Student: The target is a WW domain-containing protein from Pseudomonadota: MTTASSLPPAWNQAPTDFNWCAQDENGDWYWYSVPPEPSIGGGVWRSHSRHQQFACPGTPNPNWLYSLRTRP

The starting nanobody, numbered sequentially along its chain, is: DVQLVESGGGSVQAGGSLRLSCAASGKTIYGLLMGWFRQAPGKEREGVAAGASVLGLTYYADSVKGRFTVSLDNAENTVYLQMNSLKPEDTALYYCAAGQLPPEGHLDPEYYDYWGQGTQVTVSS

Modelled complex:
Amino acid sequence: MTTASSLPPAWNQAPTDFNWCAQDENGDWYWYSVPPEPSIGGGVWRSHSRHQQFACPGTPNPNWLYSLRTRP
Amino acid sequence: DVQLVESGGGSVQAGGSLRLSCAASGKTIYGLLMGWFRQAPGKEREGVAAGASVLGLTYYADSVKGRFTVSLDNAENTVYLQMNSLKPEDTALYYCAAGQLPPEGHLDPEYYDYWGQGTQVTVSS
Repeated sequence: MTTASSLPPAWNQAPTDFNWCAQDENGDWYWYSVPPEPSIGGGVWRSHSRHQQFACPGTPNPNWLYSLRTRP
Repeated sequence: DVQLVESGGGSVQAGGSLRLSCAASGKTIYGLLMGWFRQAPGKEREGVAAGASVLGLTYYADSVKGRFTVSLDNAENTVYLQMNSLKPEDTALYYCAAGQLPPEGHLDPEYYDYWGQGTQVTVSS
């Protein structure tokens, strides 16, 4: 189910070899080339900068921990 | 696609133990909700146990708490169900399933998109 206020980025826009995406609590979506790990107190998914790319902004998401996706 | 293959089913006497395995391929289980379901003849499929390794969360039906343990091995991309103190009421076809991790409803089959073919568990008295 998608919501009108926050949609995940489209996979056709993901860089090559970036097969993960996730939304931080502030609403920002990132692509990842390796599985990111949640920083629960920080409200962000973590990875090394070379394995992370900004995808798009979104609406703040208190359920950010449940936003991790893999490329279909 | 995620493909799921269960194994480890069989026949045991009441009080016995079995360990079910579910080998996943196509995607890593790290980001998924992995679940075990069962269906006895003439009954609805019911959730048994589920886990999400990314958050370190596990969930159990009341009828199996303390007897069954779900575990996820990300390195082998495999999910296990350890079933102890088995009862005849546990007799069923057991399915492994995978879906996107939701905030609630972890034993609700509606949240699972991929299903294995099932492995039979028969517990005799």

Tutor: All structures and binding effects here are inferred by computation, not observed.

Student: What does P103S do in the binder's CDR3?

Tutor: It gives a predicted loss. Pro103 rests against the target's Asn63 and Tyr66, whereas serine's placement is uncertain. Proline's ring offers a compact surface and restricts the backbone, and either may matter. The starting design remains the template, the best so far.

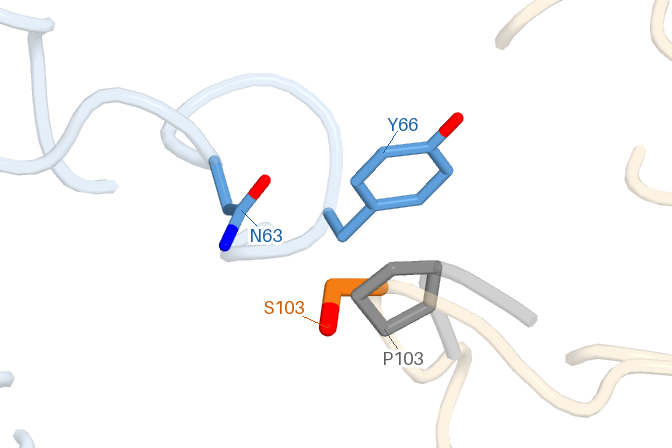
P103S beside the target's Asn63 and Tyr66, with the old side chain gray, the new one orange and target residues blue. Dashes in these pictures mark polar contacts in a single prediction; some don't hold up in repeat predictions, and the text doesn't count them.

Student: And T28S, in CDR1?

Tutor: Predicted affinity rises. Serine keeps threonine's contact with the target's Trp20, and the binder's Val54 gains one with the target's Leu68. Shedding a methyl group may let the binder settle differently. This candidate becomes the template.

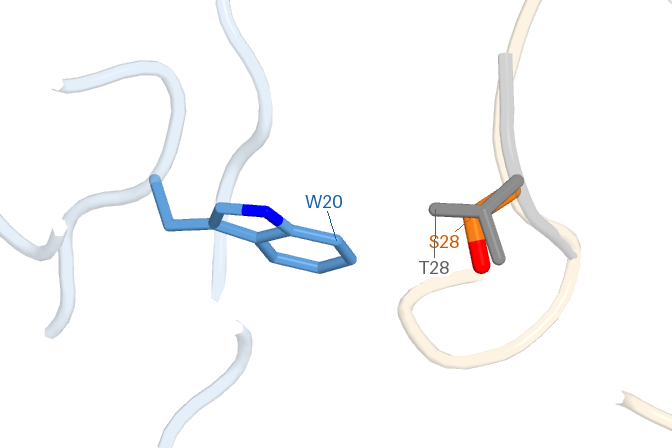
T28S next to the target's Trp20.

Student: What about A52I, in CDR2?

Tutor: That brings a large predicted gain. Alanine makes no consistent contact, but isoleucine reaches the target's Tyr66. The longer hydrophobic side chain probably fills space beside the aromatic ring. The template now carries T28S and A52I.

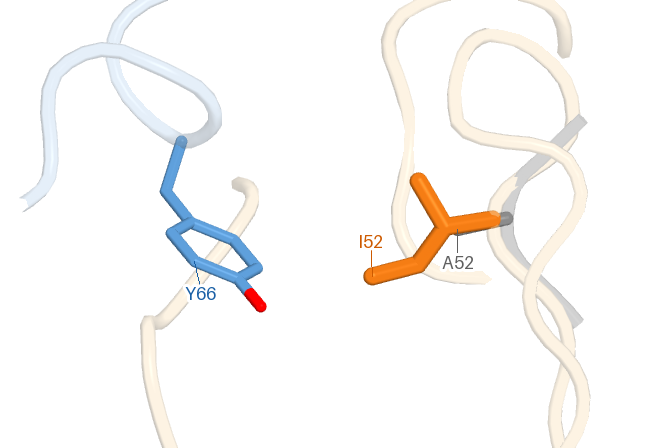
A52I with the target's Tyr66.

Student: How does Y30S fare, in CDR1?

Tutor: It ranks far worse. Tyr30 lies against the target's Trp20, Pro35 and Leu68 and hydrogen-bonds to the backbone of Pro36. Serine cannot be placed reliably, and it presumably lacks both the surface to cover that patch and the reach for the bond. The template stays.

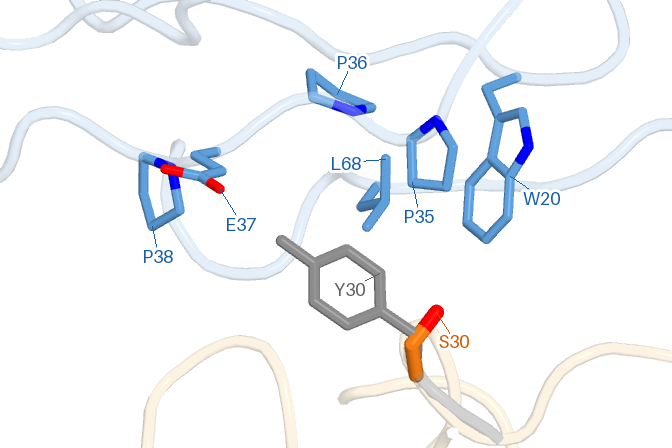
Y30S overlaid on the template's pose, with the target's Trp20, Pro35, Pro36, Glu37, Pro38 and Leu68.

Student: What happens with Q100S, in CDR3?

Tutor: Predicted affinity falls sharply, so the edit is dropped. Gln100 leans on the target's Arg69 and hydrogen-bonds to it, while serine leaves the binding arrangement unsettled. Although polar too, serine is probably too short to replace glutamine's amide.

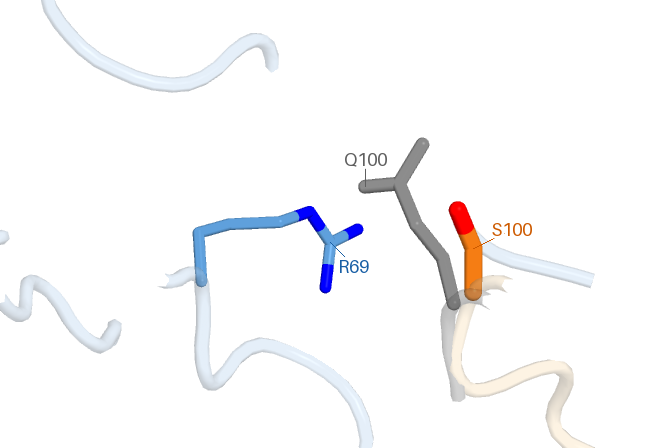
Q100S near the target's Arg69.

Student: And V54Y, in CDR2?

Tutor: By the model, this candidate is less likely to bind. Tyrosine retains valine's contacts with the target's Pro38, Trp45 and Leu68 and adds a hydrogen bond to the backbone of Leu65. Elsewhere, the binder's Leu101 picks up the target's Leu68, but its Gln100 stops packing against Arg69. The bulky ring may shift the binder at a cost the new contacts cannot repay. Valine stays.

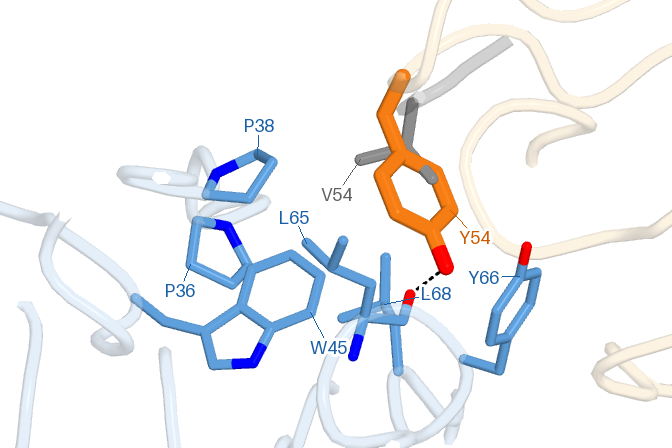
V54Y among the target's Pro36, Pro38, Trp45, Leu65, Tyr66 and Leu68.

Student: What does Y59I change?

Tutor: The ranking is about the same. The binder's Tyr59 only grazes the target's Tyr66, and isoleucine makes no lasting contact. This CDR2 position seems peripheral, and the template keeps tyrosine.

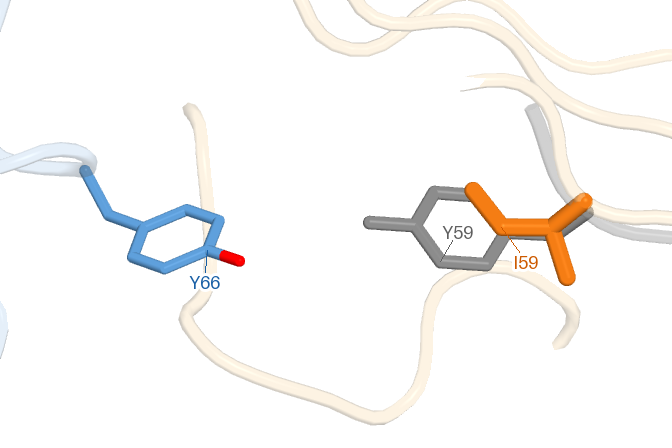
Y59I and the target's Tyr66.

Student: How about L101I, in CDR3?

Tutor: It produces a large predicted loss and is set aside. Both isomers sit against the target's Tyr66, so the contacts do not explain it. Isoleucine branches closer to the backbone, which might disturb the loop or its fit to the ring.

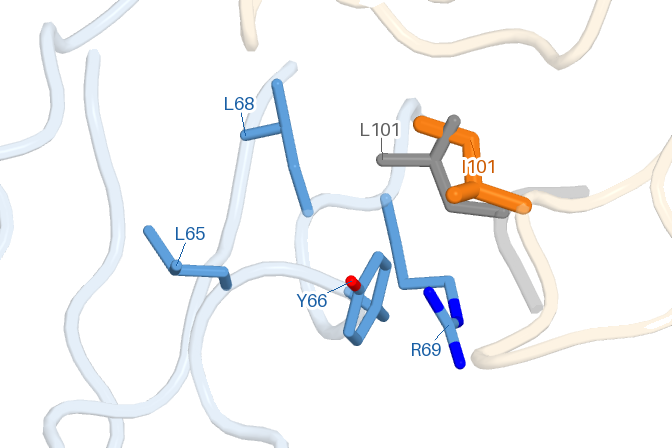
L101I with the target's Leu65, Tyr66, Leu68 and Arg69.

Student: What comes of P103R?

Tutor: This candidate ranks far worse than the template. Proline's packing against the target's Asn63 and Tyr66 gives way to an uncertain placement. A long, flexible, charged side chain seems a poor substitute for the small rigid ring.

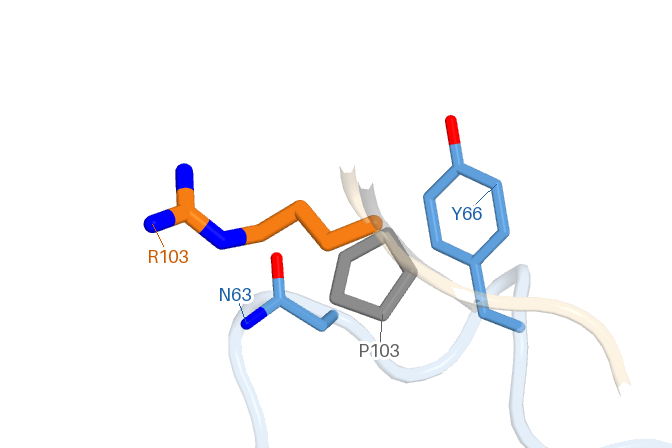
P103R beside the target's Asn63 and Tyr66.

Student: And P103Y?

Tutor: Predicted affinity falls steeply. Tyrosine still meets the target's Asn63 and Tyr66, so the contacts alone give no reason. Proline's exact shape or its restraint on the backbone may be what counts, and it stays.

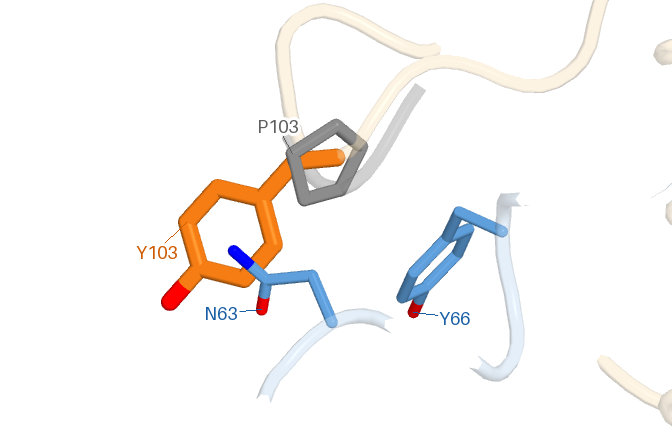
P103Y with the target's Asn63 and Tyr66.

Student: What does G31E do in CDR1?

Tutor: It makes binding much less likely, by the model. Gly31 just brushes the target's Trp20 and Leu68, and glutamate has no dependable position. There may be no room for a side chain, or a charge may be unwelcome beside these hydrophobic residues. The template keeps glycine.

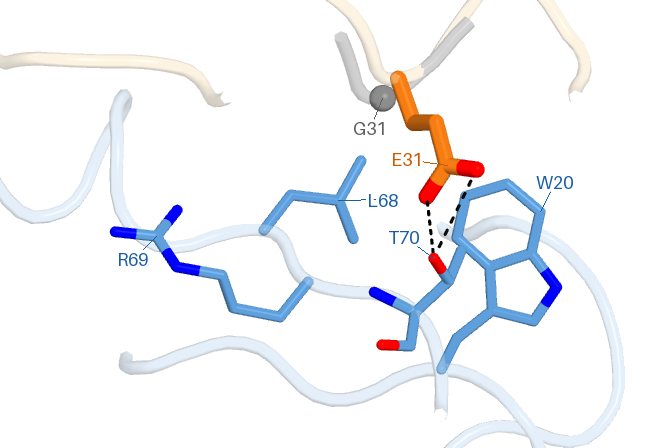
G31E near the target's Trp20, Leu68, Arg69 and Thr70.

Student: How does P102V compare, in CDR3?

Tutor: It ranks better. Proline and valine both make only glancing contact with the target's Tyr66, so the interface offers no clear explanation. Replacing this proline may let the loop position its neighbors more favorably. P102V joins T28S and A52I in the template.

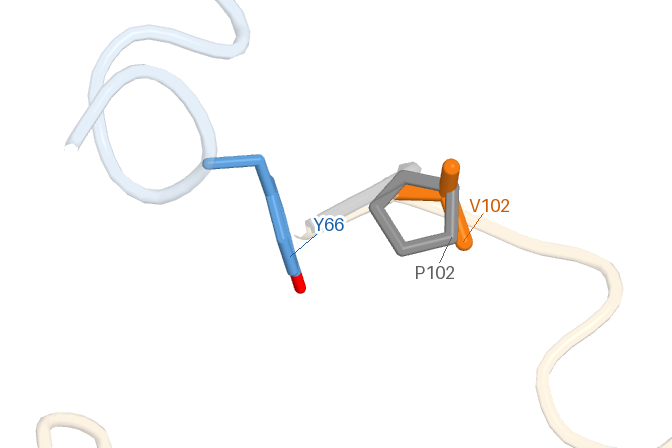
P102V and the target's Tyr66.

Student: What about P103L?

Tutor: The result is a large predicted loss, even though leucine preserves the contacts with the target's Asn63 and Tyr66. Serine, arginine, tyrosine and leucine all rank below proline here, which suggests that the ring's geometry matters more than size or hydrophobicity. Pro103 is retained.

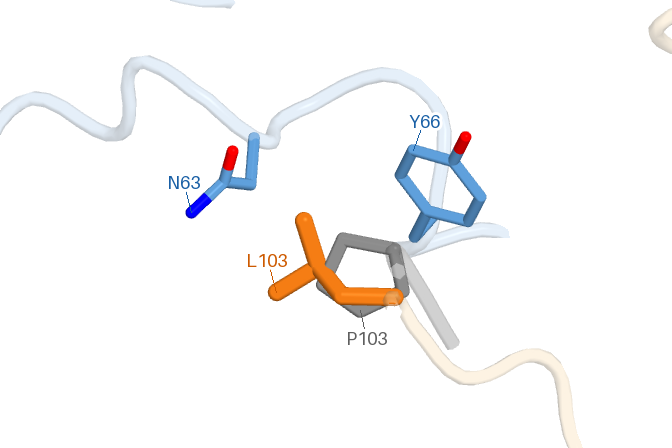
P103L beside the target's Asn63 and Tyr66.

Student: And L55V, in CDR2?

Tutor: Predicted affinity falls. Leu55 spans the target's Leu65 and Tyr66, while valine holds only Leu65. Being a carbon shorter, it apparently cannot reach both, and the template keeps leucine.

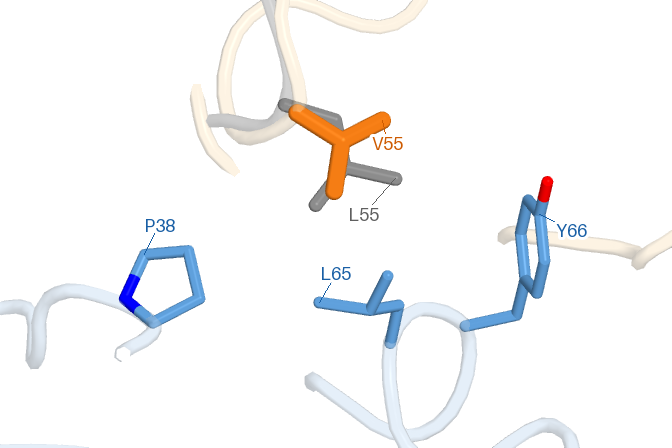
L55V with the target's Pro38, Leu65 and Tyr66.

Student: What follows from L57R, in the same loop?

Tutor: Predicted affinity is essentially unchanged. Leucine hardly reaches the target's Tyr66, whereas arginine hydrogen-bonds to it. The bond may merely repay the cost of displacing water and ordering a flexible side chain. The edit is not carried forward.

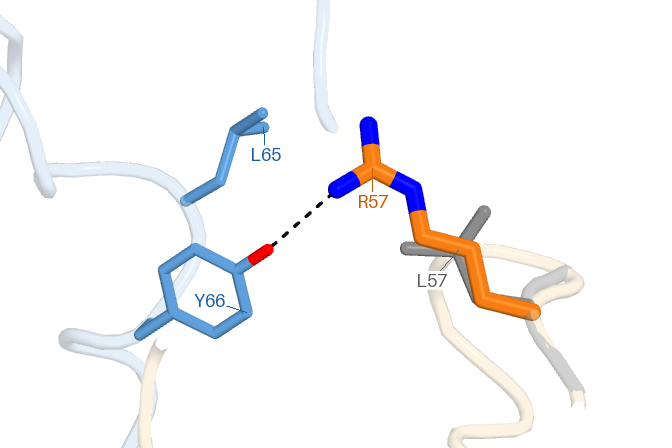
L57R near the target's Leu65 and Tyr66.

Student: How does V102T do?

Tutor: It ranks about level with the template, which keeps valine. Both residues skim the target's Tyr66. They have similar branched shapes but different polarity, so hydrophobicity seems unimportant here.

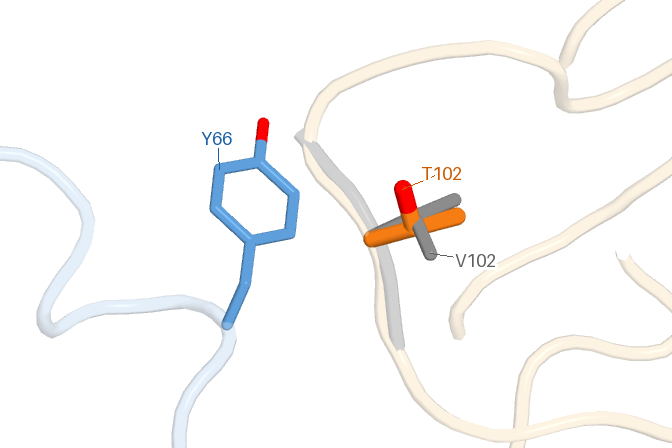
V102T and the target's Tyr66.

Student: And S28A?

Tutor: There is no clear predicted gain or loss, and serine stays. Alanine sits against the target's Trp20 just as serine does. The hydroxyl therefore looks dispensable, and serine's advantage over threonine may come from being small and unbranched.

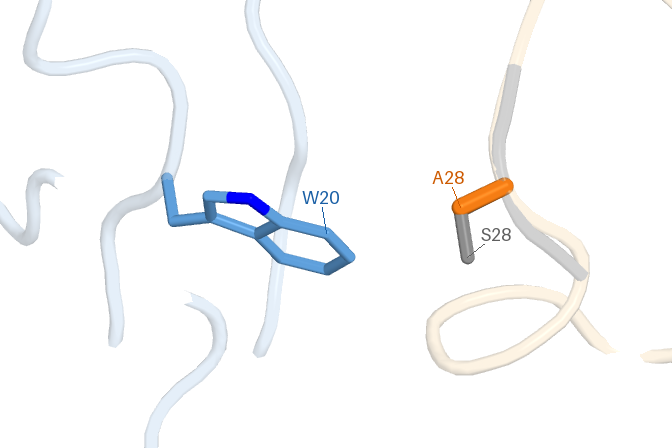
S28A next to the target's Trp20.

Student: What happens with Y30P?

Tutor: Predicted affinity falls a long way. With proline, the model finds no trustworthy arrangement to replace tyrosine's packing on the target's Trp20, Pro35 and Leu68 and its bond to Pro36's backbone. Like serine, proline lacks the aromatic surface and distant hydroxyl that this site appears to favor. The template stands.

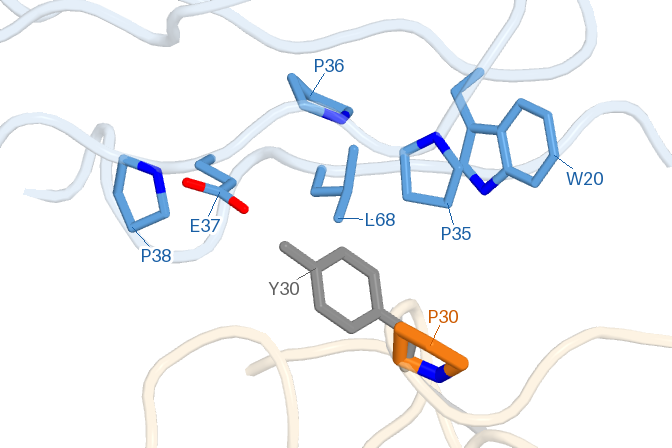
Y30P with the target's Trp20, Pro35, Pro36, Glu37, Pro38 and Leu68.

Student: Which design is best overall?

Tutor: The one carrying T28S, A52I and P102V. It ranks far better than the start, and its interface is predicted with confidence. Its sequence is: DVQLVESGGGSVQAGGSLRLSCAASGKSIYGLLMGWFRQAPGKEREGVAAGISVLGLTYYADSVKGRFTVSLDNAENTVYLQMNSLKPEDTALYYCAAGQLVPEGHLDPEYYDYWGQGTQVTVSS

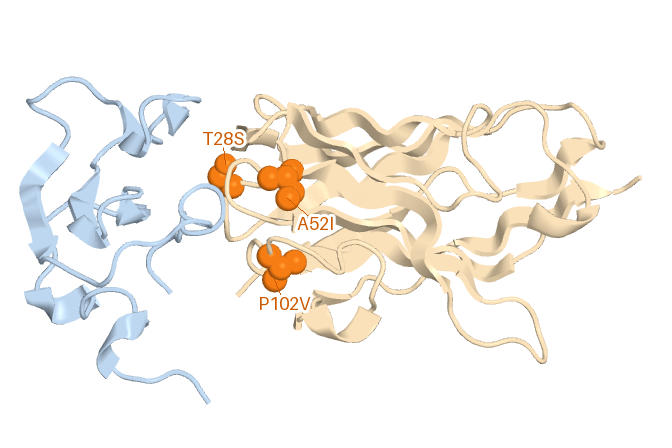
The whole final complex, with the target pale blue, the binder pale orange and side chains that differ from the start shown as orange spheres.

Student: So what does this target want from a binder?

Tutor: The predictions favor closely fitted, mostly hydrophobic packing around the target's Tyr66, supplied by the binder's Ile52, Leu55, Leu101 and Pro103. Position 52 benefits from more reach than alanine offers, and 55 from leucine's length, which also covers the target's Leu65. Position 101 prefers leucine to its isomer, and 103, which also meets the target's Asn63, prefers proline to every replacement tried.

Elsewhere, they favor the binder's Tyr30 against the target's Trp20, Pro35 and Leu68, with a hydrogen bond to Pro36's backbone, and the binder's Gln100 as a long polar partner for the target's Arg69. Compact valine suits binder position 54, against the target's Pro38, Trp45 and Leu68. Serine or alanine suits 28, and valine or threonine suits 102, while 57 and 59 seem tolerant.

The predictions argue against shortening the binder's side chains at 30, 55 or 100, putting a bulky ring at 54, swapping Gly31 for glutamate, or replacing Pro103. An added hydrogen bond does not by itself raise predicted affinity, and keeping the same contacts does not guarantee preserving it.